# A nanobody against an ArsR family regulator

A glutamine sits on a strand of the target, offering its polar amide to the binder between a nonpolar leucine and a proline. The target is an ArsR family transcriptional regulator from Halobacteria, and the binder is a nanobody (VHH). Every structure and outcome here is a prediction model's view of the interface, and none is a laboratory measurement.

Target sequence: MRKSADWMTIWDDRILEIMSAEGPTSPTPLSKHEYVDIGKSGVSKRLNRMKDHGLVQELGNGVYSITPAGESYLEGELDAKSIEEGSEAENGDENAHV

Starting nanobody: EVQLVESGGGVVQPGGSLRLSCAASGFTVSTYWMYWYRQAAGIERELIASINTLGIIFYVDSVKGRFTISRDNSENTMYLQMNSLRAEDTGLYYCAAQGVSDYYSPGLGYWGQGTLVTVSS

A model of the two together, with the target as the first chain:
């Protein structure tokens, strides 16, 4: 069973499922997907909200992908409430070179 | 310790080909999500291609049909075959990796130092 957070909607789950099965994508194809019944701006808002919580990541050029955390969420192994917004869920690290 | 080392960059004429390698240590390439990025001078790094643990592959439009990402578990190496090279492909090419156990680190956690590709007219 998935352990969603209060900020999540059904569209978040569907977007994650699509990206898990089909790979990286962007807001326009997602908004036209048969399982997504919200427009492009709505999709973009959901992607950014999930990005802030570490479930998706931006790869560049408006392309998003699910993260390993997002995959774990879909499998019921990650509690989305346990991911703190704006801390470890953000892209806040630099390249580490030893 | 996780390390990524790119190689195979060089100088090539337009229309030419190069094969880049990303040799990995400290993890098995099939167990990490892996990426190629490039960076031209004065510009932010841009995604080129990715391959995940299930073998799902993505290319940005500017390289589709010209570049091919692959991996070889026996050599623990990811490759980027670059064909029909153009001047705009010039830049530093980086590989990056993200493990499934790093799900509290949403950014790409491991990067190589880059290999230079120059396509000169």
């Amino acid at each position: 069973m998935r352990k969603s957070a209060d900020w999540m909607t059904i569209w978040d789950d569907r977007i994650l499922e699509i990206m898990s099965a089909e790979g990286p994508t962007s807001p326009t194809p997602l908004s036209k997907h048969e399982y997504v019944d919200i427009g492009k701006s709505g999709v973009s808002k959901r992607l950014n909200r999930m990005k802030d919580h570490g479930l998706v990541q931006e790869l560049g050029n408006g392309v998003y992908s699910i993260t390993p955390a997002g995959e774990s969420y879909l499998e019921g192994e990650l509690d989305a409430k346990s991911i703190e917004e704006g801390s470890e869920a953000e892209n806040g690290d630099e390249n580490a070179h030893v | 310790e996780v390390q990524l080392v790119e190689s195979g960059g060089g100088v090539v004429q337009p229309g030419g080909s190069l094969r880049l390698s990303c040799a990995a240590s400290g993890f098995t390439v099939s167990t990490y999500w892996m990426y190629w990025y490039r960076q031209a001078a004065g510009i932010e790094r841009e995604l080129i291609a990715s391959i995940n643990t299930l073998g799902i592959i993505f290319y940005v439009d500017s390289v589709k049909g010209r570049f091919t990402i692959s991996r070889d578990n026996s050599e623990n190496t990811m490759y980027l075959q670059m064909n029909s090279l153009r001047a705009e492909d010039t830049g530093l090419y980086y590989c990056a990796a993200q493990g499934v156990s790093d799900y509290y680190s949403p950014g790409l956690g491991y990067w190589g130092q880059g290999t230079l590709v120059t396509v000169s007219s």

Residues are numbered sequentially along each chain, without an antibody scheme. The glutamine is target Q57, which hydrogen-bonds to binder Y35 and Q98. On one side, binder Y35, Y37 and L47 meet target L59, while binder F58 covers target P24 and V63. On the other, binder W33, Q98 and Y103 gather around target P68.

Each round makes one swap in the binder and compares it with the reference, the best design so far.

## The surface around target Q57 and P68

What happens when Y35R puts an arginine in CDR1?

Computed binding goes down. Y35 hydrogen-bonds to target Q57 and rests against target L59, whereas the arginine variant cannot be placed on the target with confidence. Arginine can donate hydrogen bonds too, but its flexible, charged side chain is probably a poor substitute for a ring beside leucine.

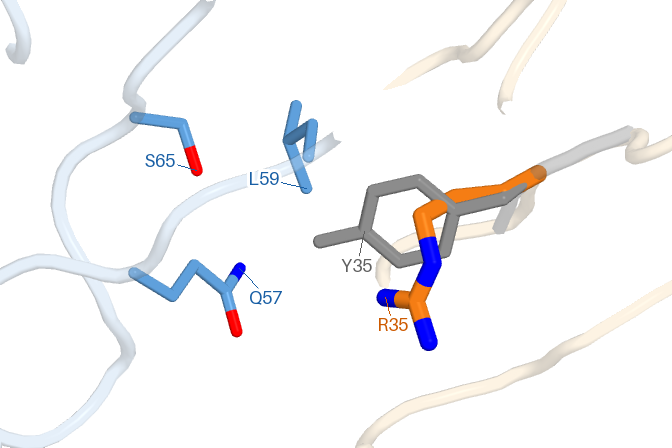
Y35R is laid onto the reference pose near target Q57, L59 and S65, with the old side chain gray, the new one orange and target residues blue. Each close-up shows one of several predicted models, with close polar atoms joined by dashes; the text goes by what most predictions agree on, which may be fewer bonds.

How does Q98N, which shortens a CDR3 side chain by one carbon, fare?

It is predicted to be deleterious. Q98 forms a hydrogen bond with target Q57 and lies against target P68, and with asparagine no reliable complex emerges. Since the amide is retained, the likely problem is reach.

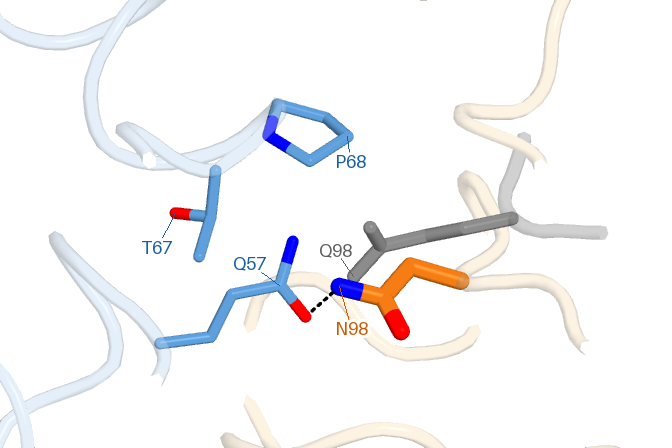
Q98N is shown with target Q57, T67 and P68.

What does Y104V do, further along CDR3?

Predicted binding is essentially unchanged, so the starting design remains the reference. The binder shifts on the target, but neither tyrosine nor valine holds a lasting contact, which may be why losing the ring matters little.

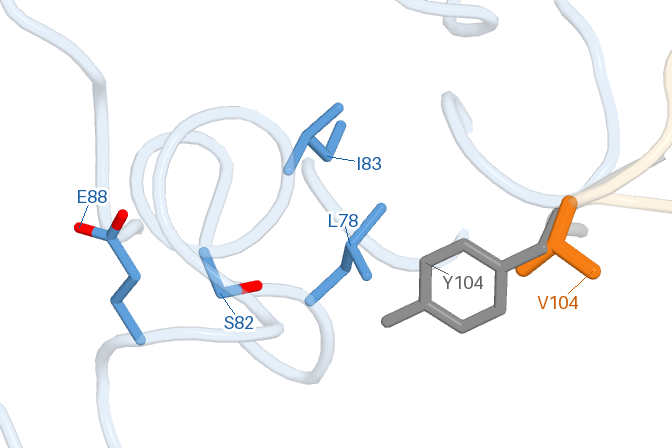
Y104V appears with target L78, S82, I83 and E88.

What follows when W33Y exchanges one aromatic residue for another in CDR1?

The swap is predicted to be neutral and is not kept. W33 spreads across target I66, T67, P68 and E71, while the smaller tyrosine covers only P68. The binder also repositions, which might offset the lost surface, though the contacts do not establish that.

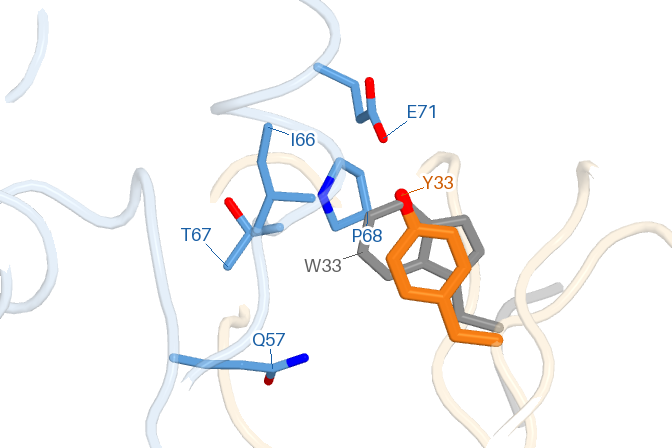
W33Y is drawn beside target Q57, I66, T67, P68 and E71.

How does the small hydroxyl side chain of Q98S serve in CDR3?

The variant is predicted to bind worse. Where glutamine engages target Q57 and P68, serine leaves the binder without a dependable placement. Together with Q98N, this suggests that a polar group here needs glutamine's length to be useful.

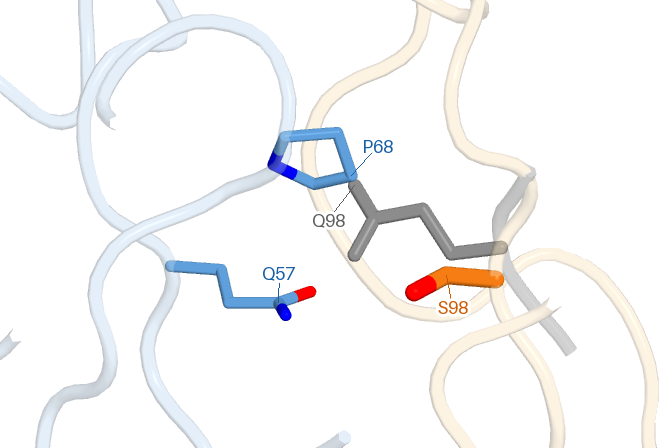
Q98S is seen with target Q57 and P68.

What comes of Y103L, which trades a CDR3 ring for a branched aliphatic chain?

Predicted binding is greatly improved, and this variant becomes the reference. Tyrosine lies against target P68, A69 and L78, and leucine keeps P68 and A69 while giving up L78. The contacts alone do not explain so large a gain, but a compact nonpolar side chain may fit better against the proline and alanine of this helix.

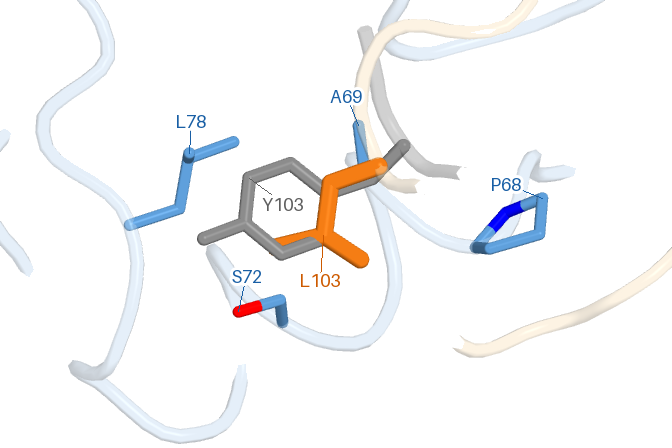
Y103L is shown among target P68, A69, S72 and L78.

With L103 in place, what is the effect of Y35W in CDR1?

Computed binding drops sharply. Tyrosine's hydrogen bond to target Q57 and its contact with target L59 give way to a complex too uncertain to interpret. Tryptophan is aromatic but bulkier and has no hydroxyl, so this round and Y35R suggest that the position needs tyrosine's particular shape and polar tip.

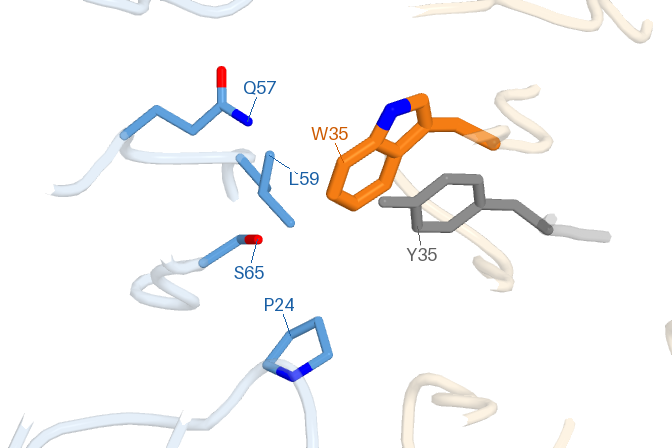
Y35W appears with target P24, Q57, L59 and S65.

## CDR3 and the rim of the site

What does P106R, a swap from a rigid residue to a long, charged one, do in CDR3?

It is predicted to be beneficial, and R106 joins L103 in the reference. Proline has no consistent partner, whereas arginine brushes target K51, D52, H53 and G54 at the end of a helix. Its positive charge may suit D52 and the exposed backbone carbonyls there, and removing proline may also free the loop.

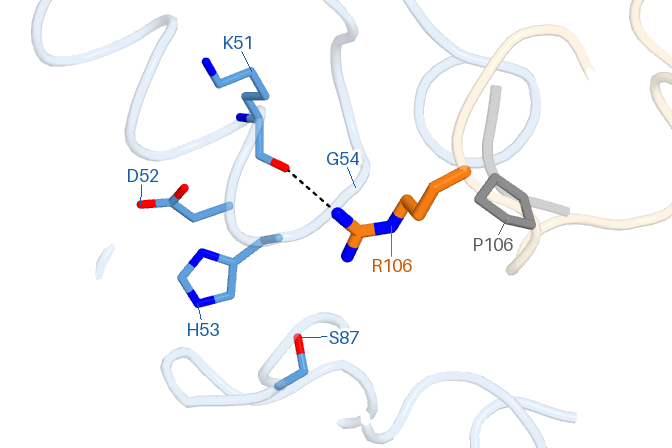
P106R is drawn with target K51, D52, H53, G54 and S87.

How does the interface respond to the larger ring of L108F in CDR3?

Predicted binding is much reduced. Leucine only grazes target Q57 and L59, while phenylalanine presses against L59, and binder Q98 regains contact with target P68. These added contacts do not account for the loss. One possibility is that the ring crowds a region already occupied by binder Y35.

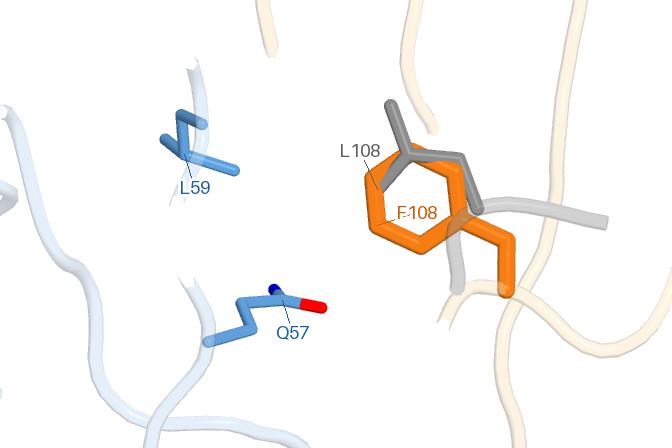
L108F is shown beside target Q57 and L59.

What happens if R106A cuts the CDR3 arginine back to a methyl group?

The variant is predicted to bind far worse. The light contacts with target K51 through G54 vanish and the binder shifts, bringing its I56 against target A21 and its Q98 against target P68. In this reference, arginine may help hold an orientation that those new contacts cannot make up for.

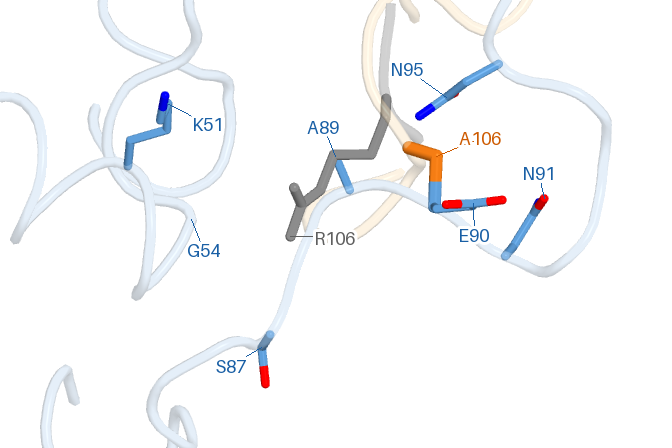
R106A appears with target residues including K51, G54, S87 and E90.

## Across the binding loops

What does W33Y do in CDR1 now that the reference carries L103 and R106?

This time computed binding goes down. As before, tyrosine retains target P68 and loses target I66, T67 and E71. The same swap is neutral in the starting design, so the value of tryptophan's broad ring seems to depend on the rest of the interface.

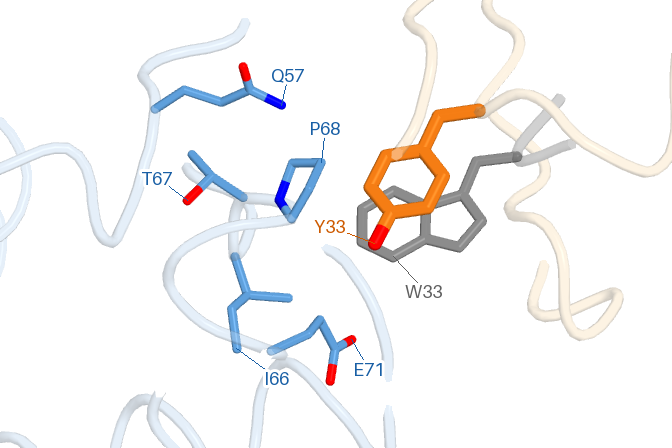
W33Y is seen with target Q57, I66, T67, P68 and E71.

How does Y104T, a small polar replacement in CDR3, compare?

It is predicted to be neutral, and the reference stands. Tyrosine now skims target L78, whereas threonine finds no regular partner, and binder Y37 loses its packing against target L59. As with valine, the result suggests that side chain 104 contributes little.

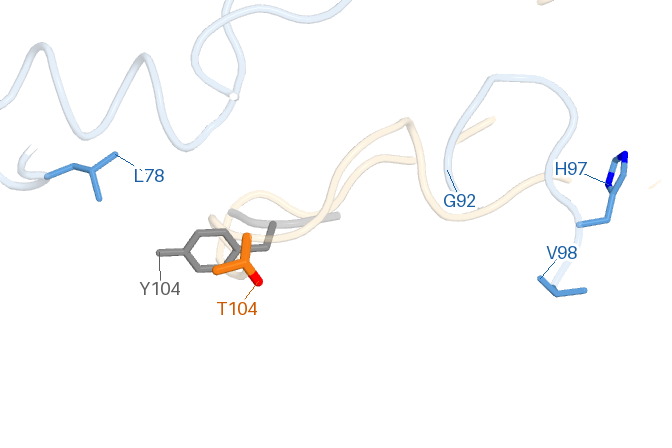
Y104T is drawn with target L78, G92, H97 and V98.

What is the effect of adding a single methyl group to CDR3 with G107A?

Computed binding falls steeply. Glycine lightly touches target Q57 and alanine does not, although the variant gains a backbone hydrogen bond between binder L47 and target N61. Such small contact changes hardly explain the outcome. The loop may need a backbone turn, or a close approach, that only glycine allows.

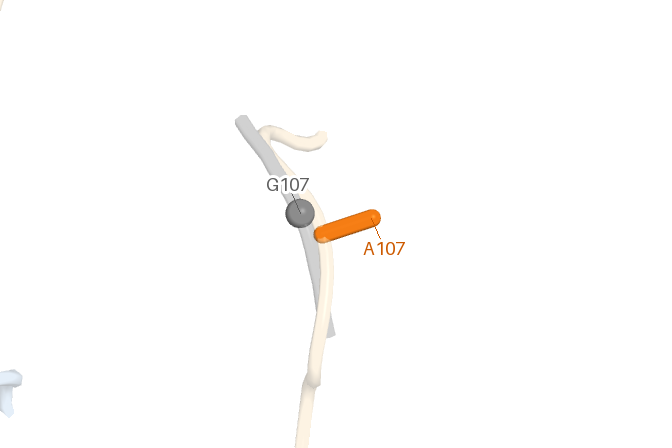
G107A is shown with no target residue near enough to draw.

What does F58S do in CDR2?

It is predicted to be strongly deleterious. Phenylalanine covers target P24 and V63, and the serine variant has no trustworthy binding pose. Proline and valine form a nonpolar patch that a short, polar side chain can probably neither reach nor shield from water.

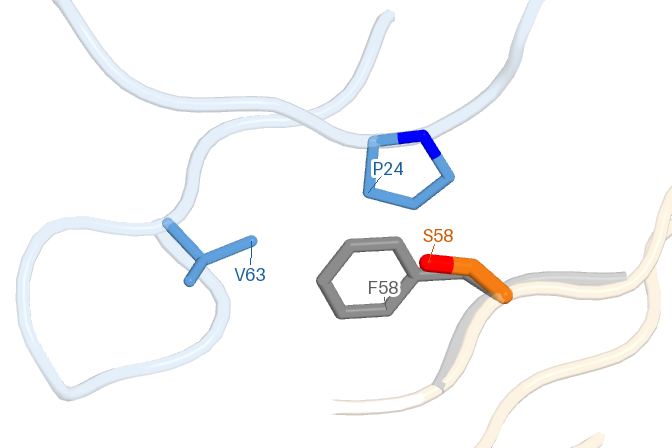
F58S is laid onto the reference pose beside target P24 and V63.

What follows when G99D replaces another CDR3 glycine with an acid?

Computed binding goes up, and D99 is carried forward with L103 and R106. Both glycine and aspartate make only glancing contact with target P68, and binder V100 stops resting on that proline. The contacts leave the gain unexplained, though aspartate might favor a useful loop shape.

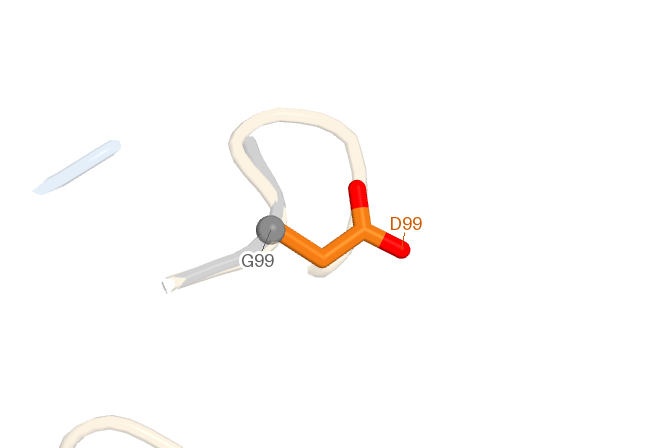
G99D appears with no target residue close enough to include.

## The target helices at D52 and P68

With D99 in the reference, how does R106S fare in CDR3?

Predicted binding is about the same, and arginine stays. R106 now hydrogen-bonds to the backbone of target D52, while serine makes no persistent contact. That bond appears to be worth little here, perhaps because water can satisfy an exposed backbone group just as well.

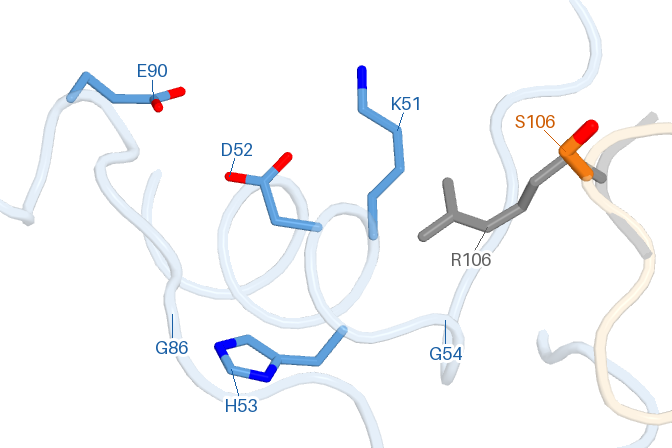
R106S is shown with target K51, D52, H53, G54, G86 and E90.

What happens when W33E puts an acid in place of the CDR1 tryptophan?

Predicted binding is reduced. The broad contact with target I66, T67, P68 and E71 is replaced by a faint touch on target Q57, and binder L103 comes away from target A69. Lost aromatic surface is a likely cause, and repulsion from target E71 may add to it.

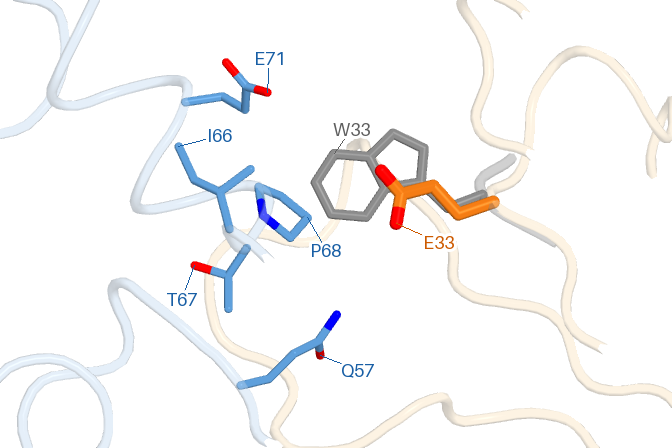
W33E is drawn beside target Q57, I66, T67, P68 and E71.

How does R106Q, with a long but uncharged side chain in CDR3, compare?

The swap is predicted to be neutral and is not adopted. Like serine, glutamine gives up the bond to the backbone of target D52 and forms no stable replacement. Positive charge therefore seems dispensable in this reference. The large loss with alanine could reflect a preference for polar residues or the absence of D99 in that round, and these variants cannot separate the two.

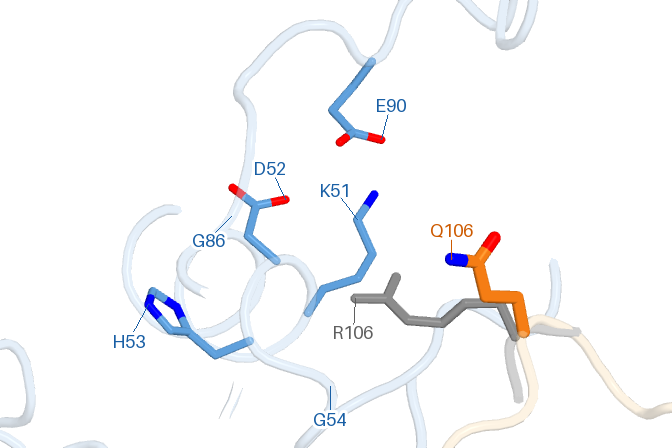
R106Q appears with target K51, D52, H53, G54, G86 and E90.

## The whole interface

The best design carries Y103L, P106R and G99D, and it is predicted to bind far better than the start, with a confidently modelled interface.

Its sequence is: EVQLVESGGGVVQPGGSLRLSCAASGFTVSTYWMYWYRQAAGIERELIASINTLGIIFYVDSVKGRFTISRDNSENTMYLQMNSLRAEDTGLYYCAAQDVSDLYSRGLGYWGQGTLVTVSS

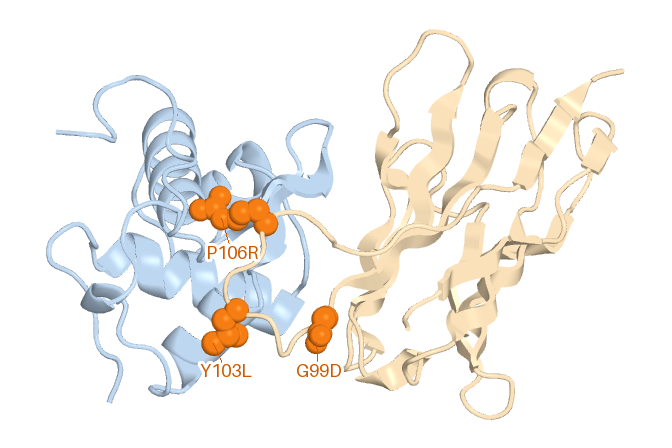
The final complex is shown with the target pale blue, the binder pale orange and the side chains that differ from the start as orange spheres.

The predictions favor a binder that meets target Q57 with well-placed hydrogen bonds and covers the nonpolar surface on either side. Binder Y35 and Q98 supply those bonds, and every replacement tried for either lowers computed binding. Along the target's strands, framework Y37 hydrogen-bonds to the backbone of target L59 and framework L47 lies against target L59 and V63, although neither is tested by a swap. Binder position 58 favors a large nonpolar side chain over target P24 and V63.

Around target P68, the predictions favor a broad tryptophan at binder position 33 and a compact leucine at 103, which in the final complex touches target P68, A69 and S72. Elsewhere in CDR3 they favor aspartate at 99 and glycine at 107, possibly for loop shape. With D99 present, arginine, serine and glutamine serve about equally at 106, and position 104 tolerates both smaller residues tried.

The swaps to avoid, by these predictions, are those that shorten Q98, replace Y35, shrink W33 or F58, or add bulk at G107 or L108, and alanine at 106 is also a risk. A design that touches more of this target is not necessarily predicted to bind it better.